# Minibinder design against a CFEM domain-containing protein

The target is a CFEM domain-containing protein from Hypocreomycetidae.

Target sequence: MHFTAAIVAFCAIAVSAQDLSNLPMCAQPCFKEKFSLSGCKDQSDYACLCQSKDYLNAVTDCVMGDCPIPDALATRQWAADKCKAAGHPI

Starting binder sequence: SFEKVFDKYVKKLKKASKEERKKIIDEMADYFVDEYAEDLGGDLEEKKKKLRKKMNENVDEYLKLDMKKAYKLFKKNMVNLQ

Backbone model:
């Protein structure tokens, strides 16, 4: 009974990743690991991220190495949509 | 797997004469555009033409790079069709 309440608390914490649900799992570390190349303040600053050529190139190389073709295609479309919405289409 | 098909095409390229390489590349480009047609969408014949052109421009890289790096280059070419 009491350990069940602790499990619920951990599950609630894990729900924060919903915005990445349309990004293939193989690509998610690429965006996180290459962030330091961007010079941007945080990982949700798409206006800044979409203008960083070094970041976009590094993420592209990572995705091409780590993802199968369908996931690489989906990731490119996801990034293009985010950057278009941020006013900096790629 | 499609990586195995890619490997077979690259091995065929490495064995081919210079005259045969264009035919192999064009066949390879058409195969993969057809295989990923649903993921790519759009005008597939235009995408085949674009991929053929890009892969013929890259032929020396497909001959020189190790297979993993060659496949990575190929994925970039596929993604750029979108």
């Amino acid at each position: 009974m009491h350990f069940t309440a602790a499990i619920v608390a951990f599950c609630a914490i894990a729900v924060s990743a919903q915005d990445l649900s349309n990004l293939p799992m193989c690509a998610q570390p690429c965006f996180k690991e290459k962030f330091s190349l961007s010079g941007c303040k945080d990982q949700s600053d798409y206006a800044c991220l979409c203008q960083s050529k070094d970041y976009l190139n590094a993420v592209t190389d990572c995705v091409m190495g780590d993802c199968p073709i369908p996931d690489a295609l989906a990731t490119r479309q996801w990034a293009a949509d985010k950057c278009k919405a941020a006013g900096h289409p790629i | 797997s499609f990586e195995k098909v890619f490997d077979k095409y690259v091995k065929k390229l490495k064995k081919a004469s210079k005259e045969e390489r264009k035919k192999i590349i064009d066949e390879m480009a058409d195969y993969f555009v057809d295989e990923y047609a649903e993921d790519l969408g759009g005008d597939l014949e235009e995408k085949k033409k674009k991929l053929r052109k890009k892969m013929n421009e890259n032929v020396d890289e497909y001959l020189k790079l190790d297979m993993k790096k060659a496949y990575k280059l190929f994925k970039k070419n596929m993604v750029n069709l979108q």

All structures here are computational predictions, and each outcome is calculated from the modelled interface rather than measured.

## Binder helices 2 and 3

The first design swaps lysine 54 to methionine, and the predicted consequence for complex formation is a gain. This position, in the binder's helix 3, makes no steady contact with the target as either residue, so the contacts do not explain the result. Met54 joins the working design, the best so far and the basis for the next comparison.

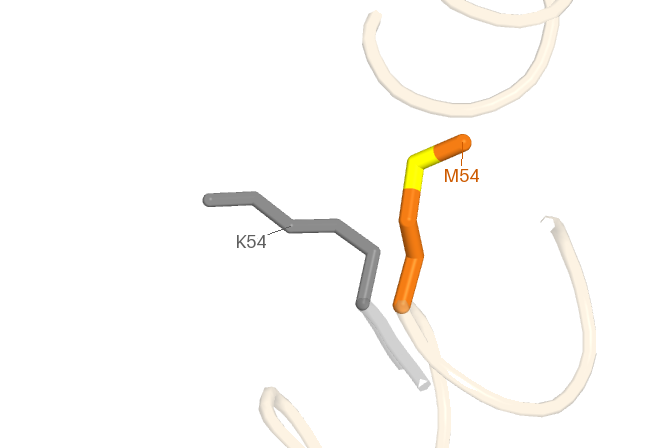
Lysine 54 to methionine, with the old side chain gray and the new one orange; target residues, otherwise blue, are too distant to appear. Only one of the repeated predictions is pictured each time, with dashes for its possible hydrogen bonds; the text counts only contacts that most of the models share.

It would seem from the prediction that tyrosine 36 to glutamate leaves affinity for the target far lower. Tyr36, in helix 2, rests against the target's Ile69 and Pro70, whereas the glutamate variant cannot be placed on the target with confidence. A charged carboxylate is probably a poor substitute for an aromatic ring over these nonpolar residues. Tyr36 stays.

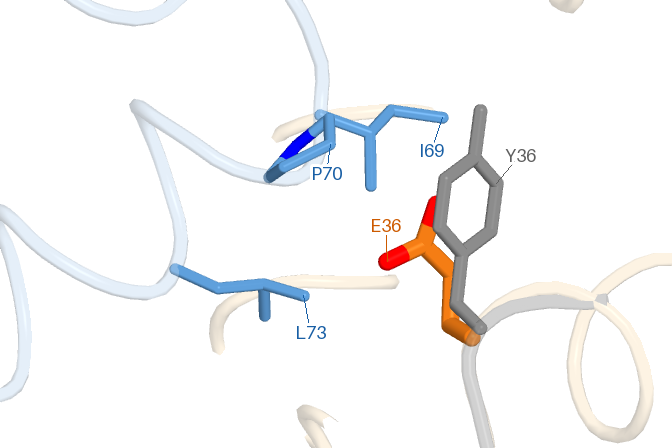
Tyrosine 36 to glutamate, laid onto the earlier pose beside target Ile69, Pro70 and Leu73.

Aspartate 39 to asparagine together with leucine 40 to glutamate is predicted to make a far poorer binder than the working design. In helix 2, Asp39 only grazes the target's Pro70 and Leu73, while Leu40 leans on that same leucine. No reliable complex emerges after the swaps. Charge beside an oily side chain is a plausible cause, but neither swap is tested alone, and both are dropped.

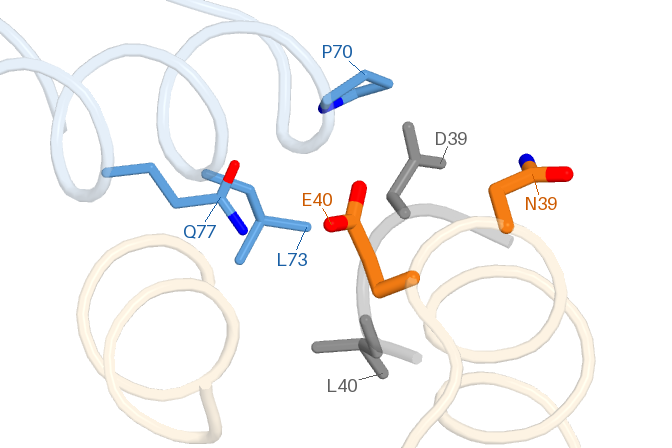
Aspartate 39 to asparagine and leucine 40 to glutamate, laid onto the earlier pose near target Pro70, Leu73 and Gln77.

With leucine 40 to valine, the binder is expected to bind the target less readily. Leu40 reaches the target's Leu73, but Val40 holds no steady contact. Valine is also nonpolar but one carbon shorter, which suggests that this position needs reach as well as hydrophobicity. Leu40 is retained.

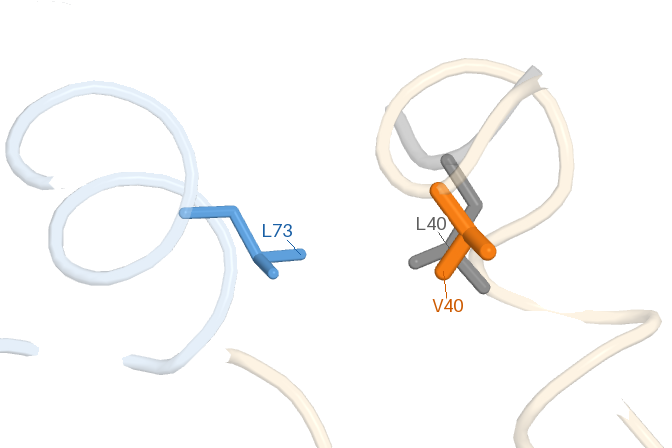
Leucine 40 to valine, with target Leu73.

## Binder helix 4 and the C-terminal tail

If the binder is given glutamine 82 to leucine, it is predicted to bind the target better. At the binder's C-terminus, Gln82 lies against the target's Leu73 and Arg76 and hydrogen-bonds to the Leu73 backbone. Leu82 gives up that bond, keeps both neighbours and adds target Gln77. Nonpolar contact with the leucine and the carbon stems of the polar residues may be worth more than an exposed hydrogen bond. Leu82 is carried forward.

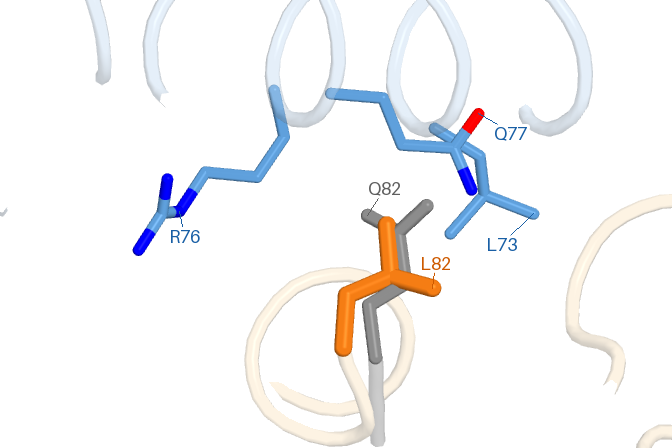
Glutamine 82 to leucine, with target Leu73, Arg76 and Gln77.

Valine 79 to leucine seems to hurt modelled binding. From helix 4, Val79 nestles among the target's Met64, Ala72, Leu73 and Arg76. Leu79 keeps the first three but loses Arg76. With the chemistry so similar, the likely problem is shape, and the more compact valine stays.

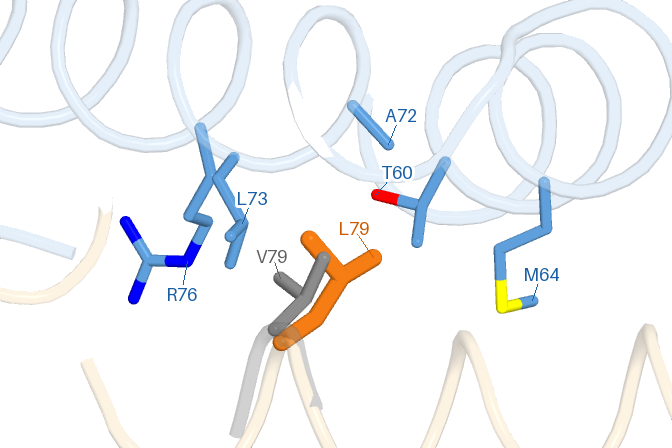
Valine 79 to leucine, among target Thr60, Met64, Ala72, Leu73 and Arg76.

For tyrosine 71 to phenylalanine with lysine 75 to tryptophan, the computed consequence for complex formation is a large loss. Both original helix 4 residues touch the target's Ile69, and Lys75 also lies along target Met64 and hydrogen-bonds to the backbone of Met64 and Cys67. The variant has no dependable placement. A rigid indole probably cannot reproduce the bonds of lysine's flexible amine, though the missing tyrosine hydroxyl could also matter. Neither swap is kept.

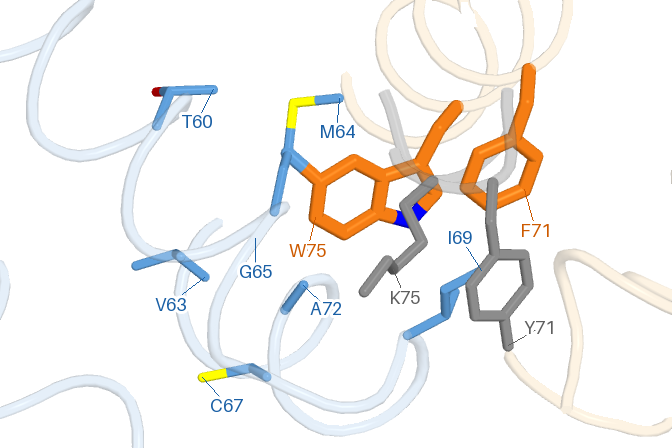
Tyrosine 71 to phenylalanine and lysine 75 to tryptophan, with target residues including Met64, Cys67 and Ile69.

## The rims near target Pro70 and Asp61

Aspartate 39 to alanine would seem to leave predicted affinity lower. The binder's Asp39 brushes the target's Pro70, Leu73 and Gln77, while Ala39 brushes only Leu73. These light contacts are thin evidence, but shortening the side chain may leave this rim less well covered. The working design keeps Asp39.

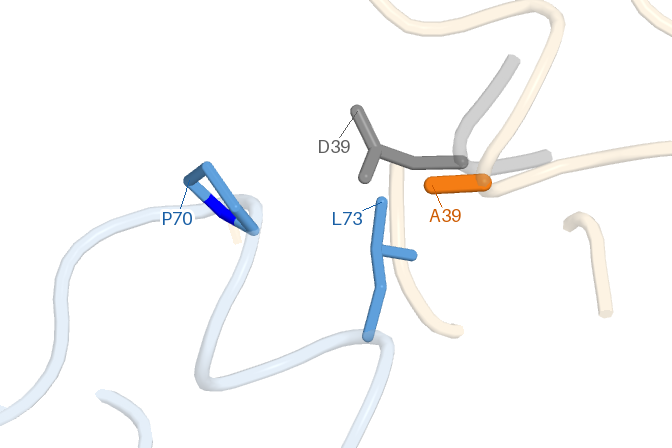
Aspartate 39 to alanine, with target Pro70 and Leu73.

Lysine 76 to tyrosine makes what is expected to be a better binder than the working design. Lys76, in helix 4, forms a salt bridge with target Asp61 in the starting complex, but by this stage touches only target Met64. Tyr76 keeps that contact, extends to target Thr60 and hydrogen-bonds to Asp61. A broad ring with a polar tip appears to suit this mixed surface, and Tyr76 is adopted.

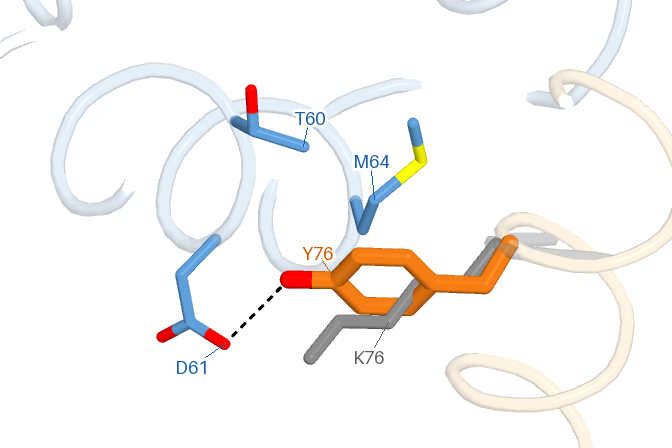
Lysine 76 to tyrosine, with target Thr60, Asp61 and Met64.

Carrying lysine 72 to glutamate and phenylalanine 74 to asparagine, the binder is modelled to bind far less readily. In helix 4, Lys72 spans the target's Asp61, Met64 and Gly65 and forms a salt bridge with Asp61; Glu72 retains only Gly65. The binder's Phe74 sits against target Ile69, which Asn74 hardly reaches, although binder Met78 now meets it. Charge repulsion and lost nonpolar cover may both contribute, and the pair is discarded.

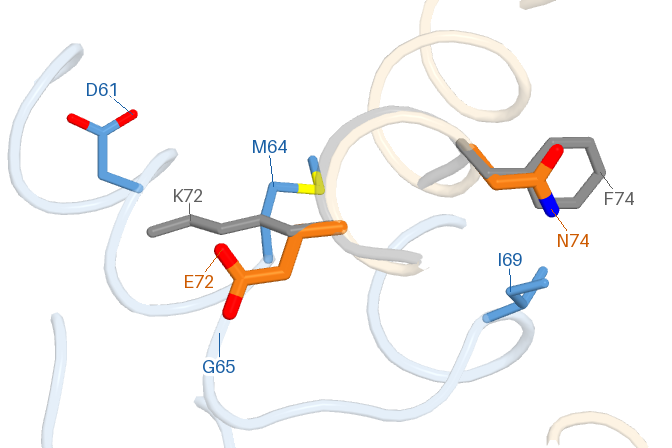
Lysine 72 to glutamate and phenylalanine 74 to asparagine, with target Asp61, Met64, Gly65 and Ile69.

Given lysine 72 to arginine, the binder is predicted to bind the target far worse. The complex becomes too uncertain to show whether arginine could inherit lysine's salt bridge with target Asp61. Positive charge alone is apparently not enough, perhaps because the wider guanidinium group fits poorly beside the target's Met64 and Gly65. Lys72 stays.

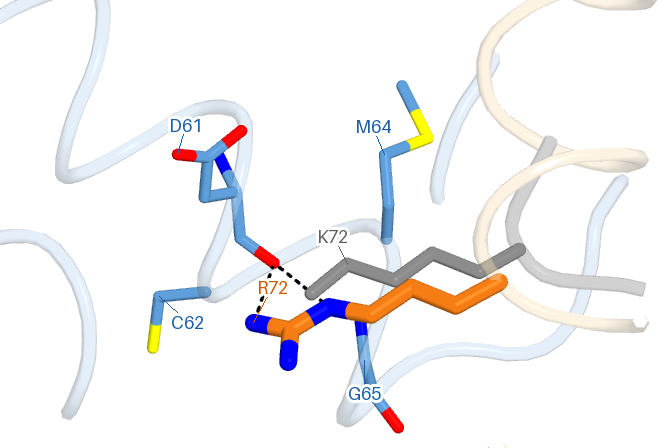
Lysine 72 to arginine, with target Asp61, Cys62, Met64 and Gly65.

Aspartate 39 to methionine seems not to matter for computed binding. Where Asp39 merely skims the surface, Met39 settles against the target's Pro70, Leu73 and Ala74 and makes a backbone hydrogen bond to Gln77. The binder's Tyr36 gains contact with target Leu73, but its Leu40 loses that contact. The changes may offset one another, and the working design is unchanged.

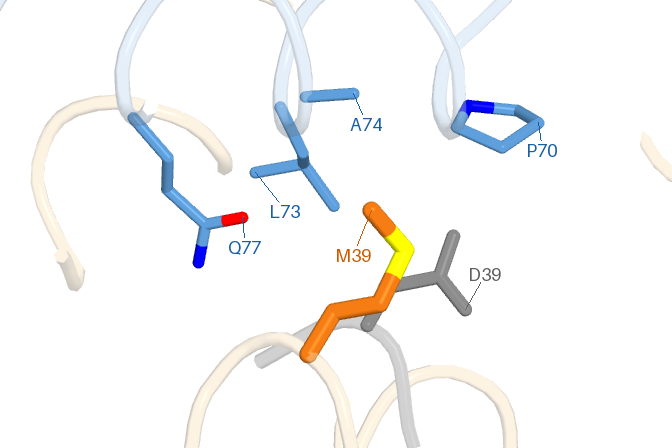
Aspartate 39 to methionine, with target Pro70, Leu73, Ala74 and Gln77.

## In and around the patch at target Ile69 and Leu73

Pairing tyrosine 71 to valine with lysine 75 to leucine brings a large predicted loss in complex formation. The original residues flank target Ile69, and the variant yields no trustworthy bound arrangement. Leucine cannot supply lysine's hydrogen bonds to the target backbone at Met64 and Cys67, and valine offers less surface than tyrosine. Their shares of the loss cannot be separated here, and both are set aside.

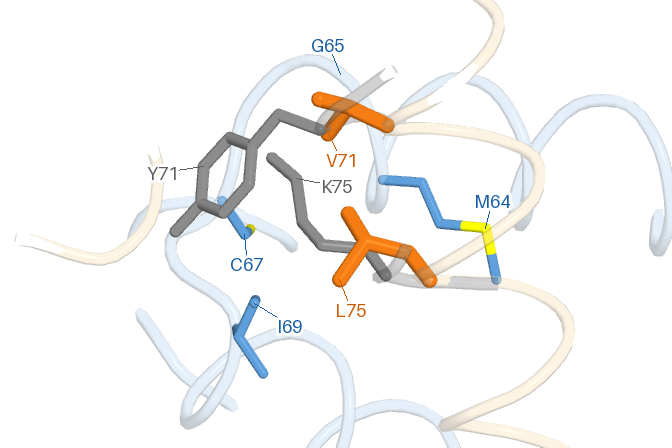
Tyrosine 71 to valine and lysine 75 to leucine, with target Met64, Gly65, Cys67 and Ile69.

It would seem that phenylalanine 2 to aspartate, combined with aspartate 39 to methionine, leaves predicted affinity higher. In helix 1, Phe2 has no steady target contact, whereas Asp2 touches target Ile69. Met39 again covers the target's Pro70, Leu73 and Ala74, with its backbone hydrogen bond to Gln77. Binder Phe32 gains target Ile69, binder Tyr36 gains target Leu73, and this time binder Leu40 holds its contact.

Since methionine alone makes no clear difference, the gain appears to need Asp2, by itself or in concert with Met39. Aspartate is an unlikely partner for isoleucine, so removing the bulky ring may instead let the helices settle differently. Both swaps enter the working design.

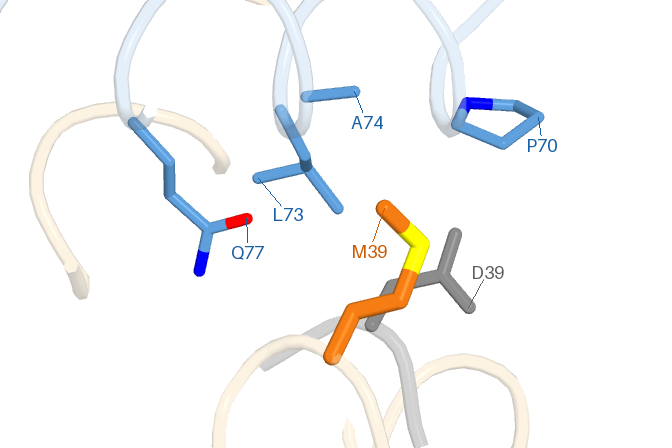
Aspartate 39 to methionine in the paired design, with target Pro70, Leu73, Ala74 and Gln77.

Glutamate 19 to lysine with asparagine 80 to alanine gives a binder predicted to be on par with the working design. Neither position, in helices 2 and 4 respectively, has a steady target contact before or after, which fits the result. Binder Leu40 slips off target Leu73 at no evident cost. The swaps are not taken up.

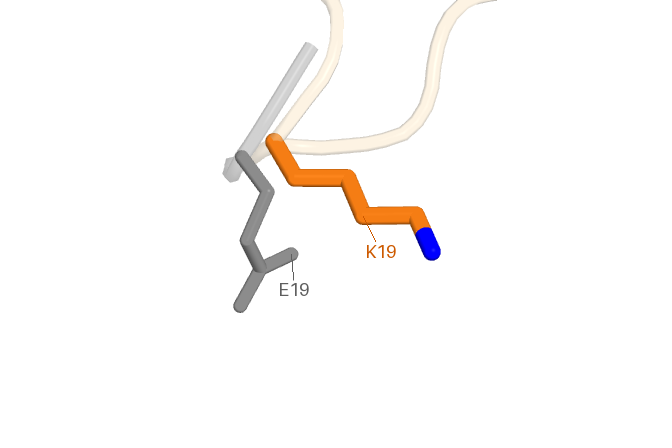
Glutamate 19 to lysine, with no target residue near enough to draw.

With valine 79 to phenylalanine, the binder is expected to bind far less readily. Phe79 keeps the target's Met64 and Arg76 and reaches Thr60, but abandons Ala72 and Leu73. Binder Leu40 also loses target Leu73, and binder Lys72 no longer rests against target Asp61. As with leucine here, the larger side chain probably fits badly, this time disturbing other parts of the interface. Val79 stays.

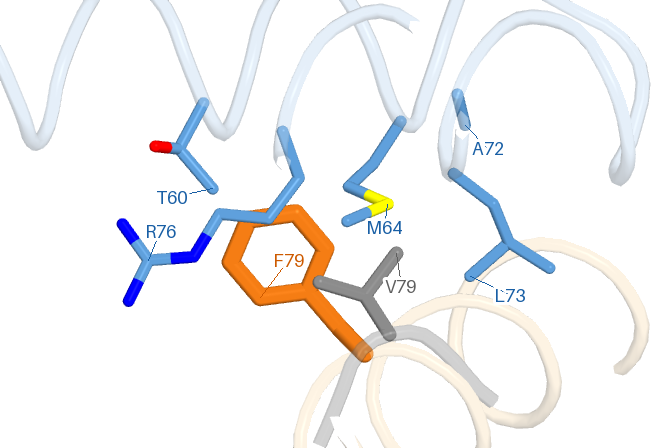
Valine 79 to phenylalanine, among target Thr60, Met64, Ala72, Leu73 and Arg76.

If the binder is given tyrosine 71 to arginine, it is predicted to bind about as before. Arg71 lacks the tyrosine's contact with target Ile69, and binder Leu40 loses target Leu73. This tolerance hints that the two paired losses at binder positions 71 and 75 owe more to replacing Lys75, though no design isolates it. Tyr71 remains.

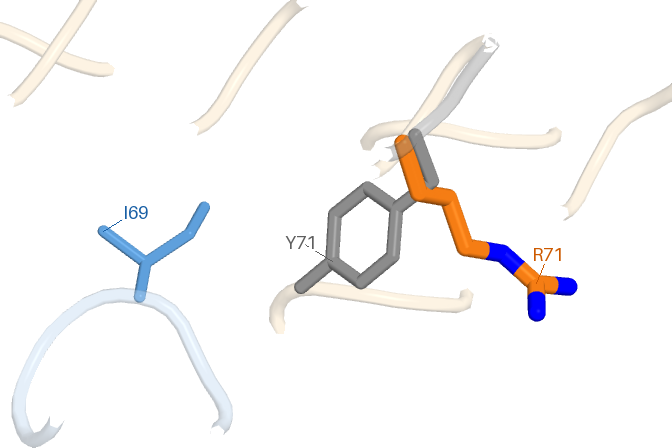
Tyrosine 71 to arginine, with target Ile69.

## The interface as a whole

The best design overall carries phenylalanine 2 to aspartate, aspartate 39 to methionine, lysine 54 to methionine, lysine 76 to tyrosine and glutamine 82 to leucine. It is predicted to bind far better than the starting design, through a confidently modelled interface.

Final binder sequence: SDEKVFDKYVKKLKKASKEERKKIIDEMADYFVDEYAEMLGGDLEEKKKKLRKMMNENVDEYLKLDMKKAYKLFKYNMVNLL

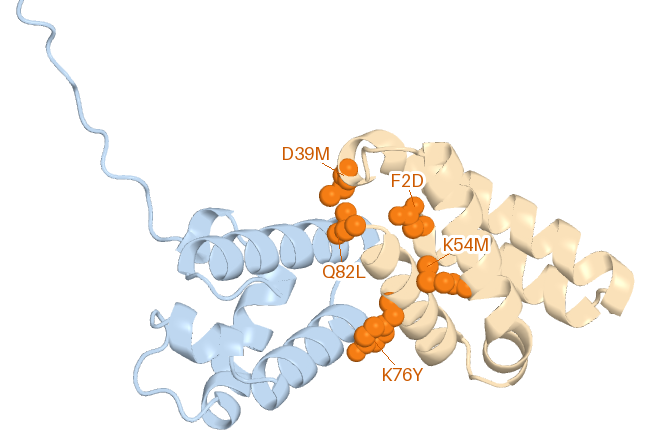
The whole final complex, with the target pale blue, the binder pale orange and the side chains that differ from the start as orange spheres.

The predictions favor broad nonpolar cover over the target's Ile69, Pro70 and Leu73, supplied by the binder's aromatic Phe32, Tyr36 and Phe74 and its aliphatic Met39, Leu40 and Leu82. Met39 is favored in company with Asp2, and Met54 for reasons the contacts leave open. Along binder helix 4, they favor a compact valine at 79, a lysine at 72 to pair with target Asp61, and a tyrosine at 76 to bridge target Thr60, Asp61 and Met64. A lysine at 75, bonding to the target backbone, probably matters too, while position 71 accepts arginine as well as tyrosine.

On the binder, the predictions argue against glutamate at 36, shrinking 39 or 40, enlarging 79, and even the conservative arginine at 72. Paired swaps also caution against glutamate at 40 or 72, asparagine at 74 and a hydrophobic replacement at 75.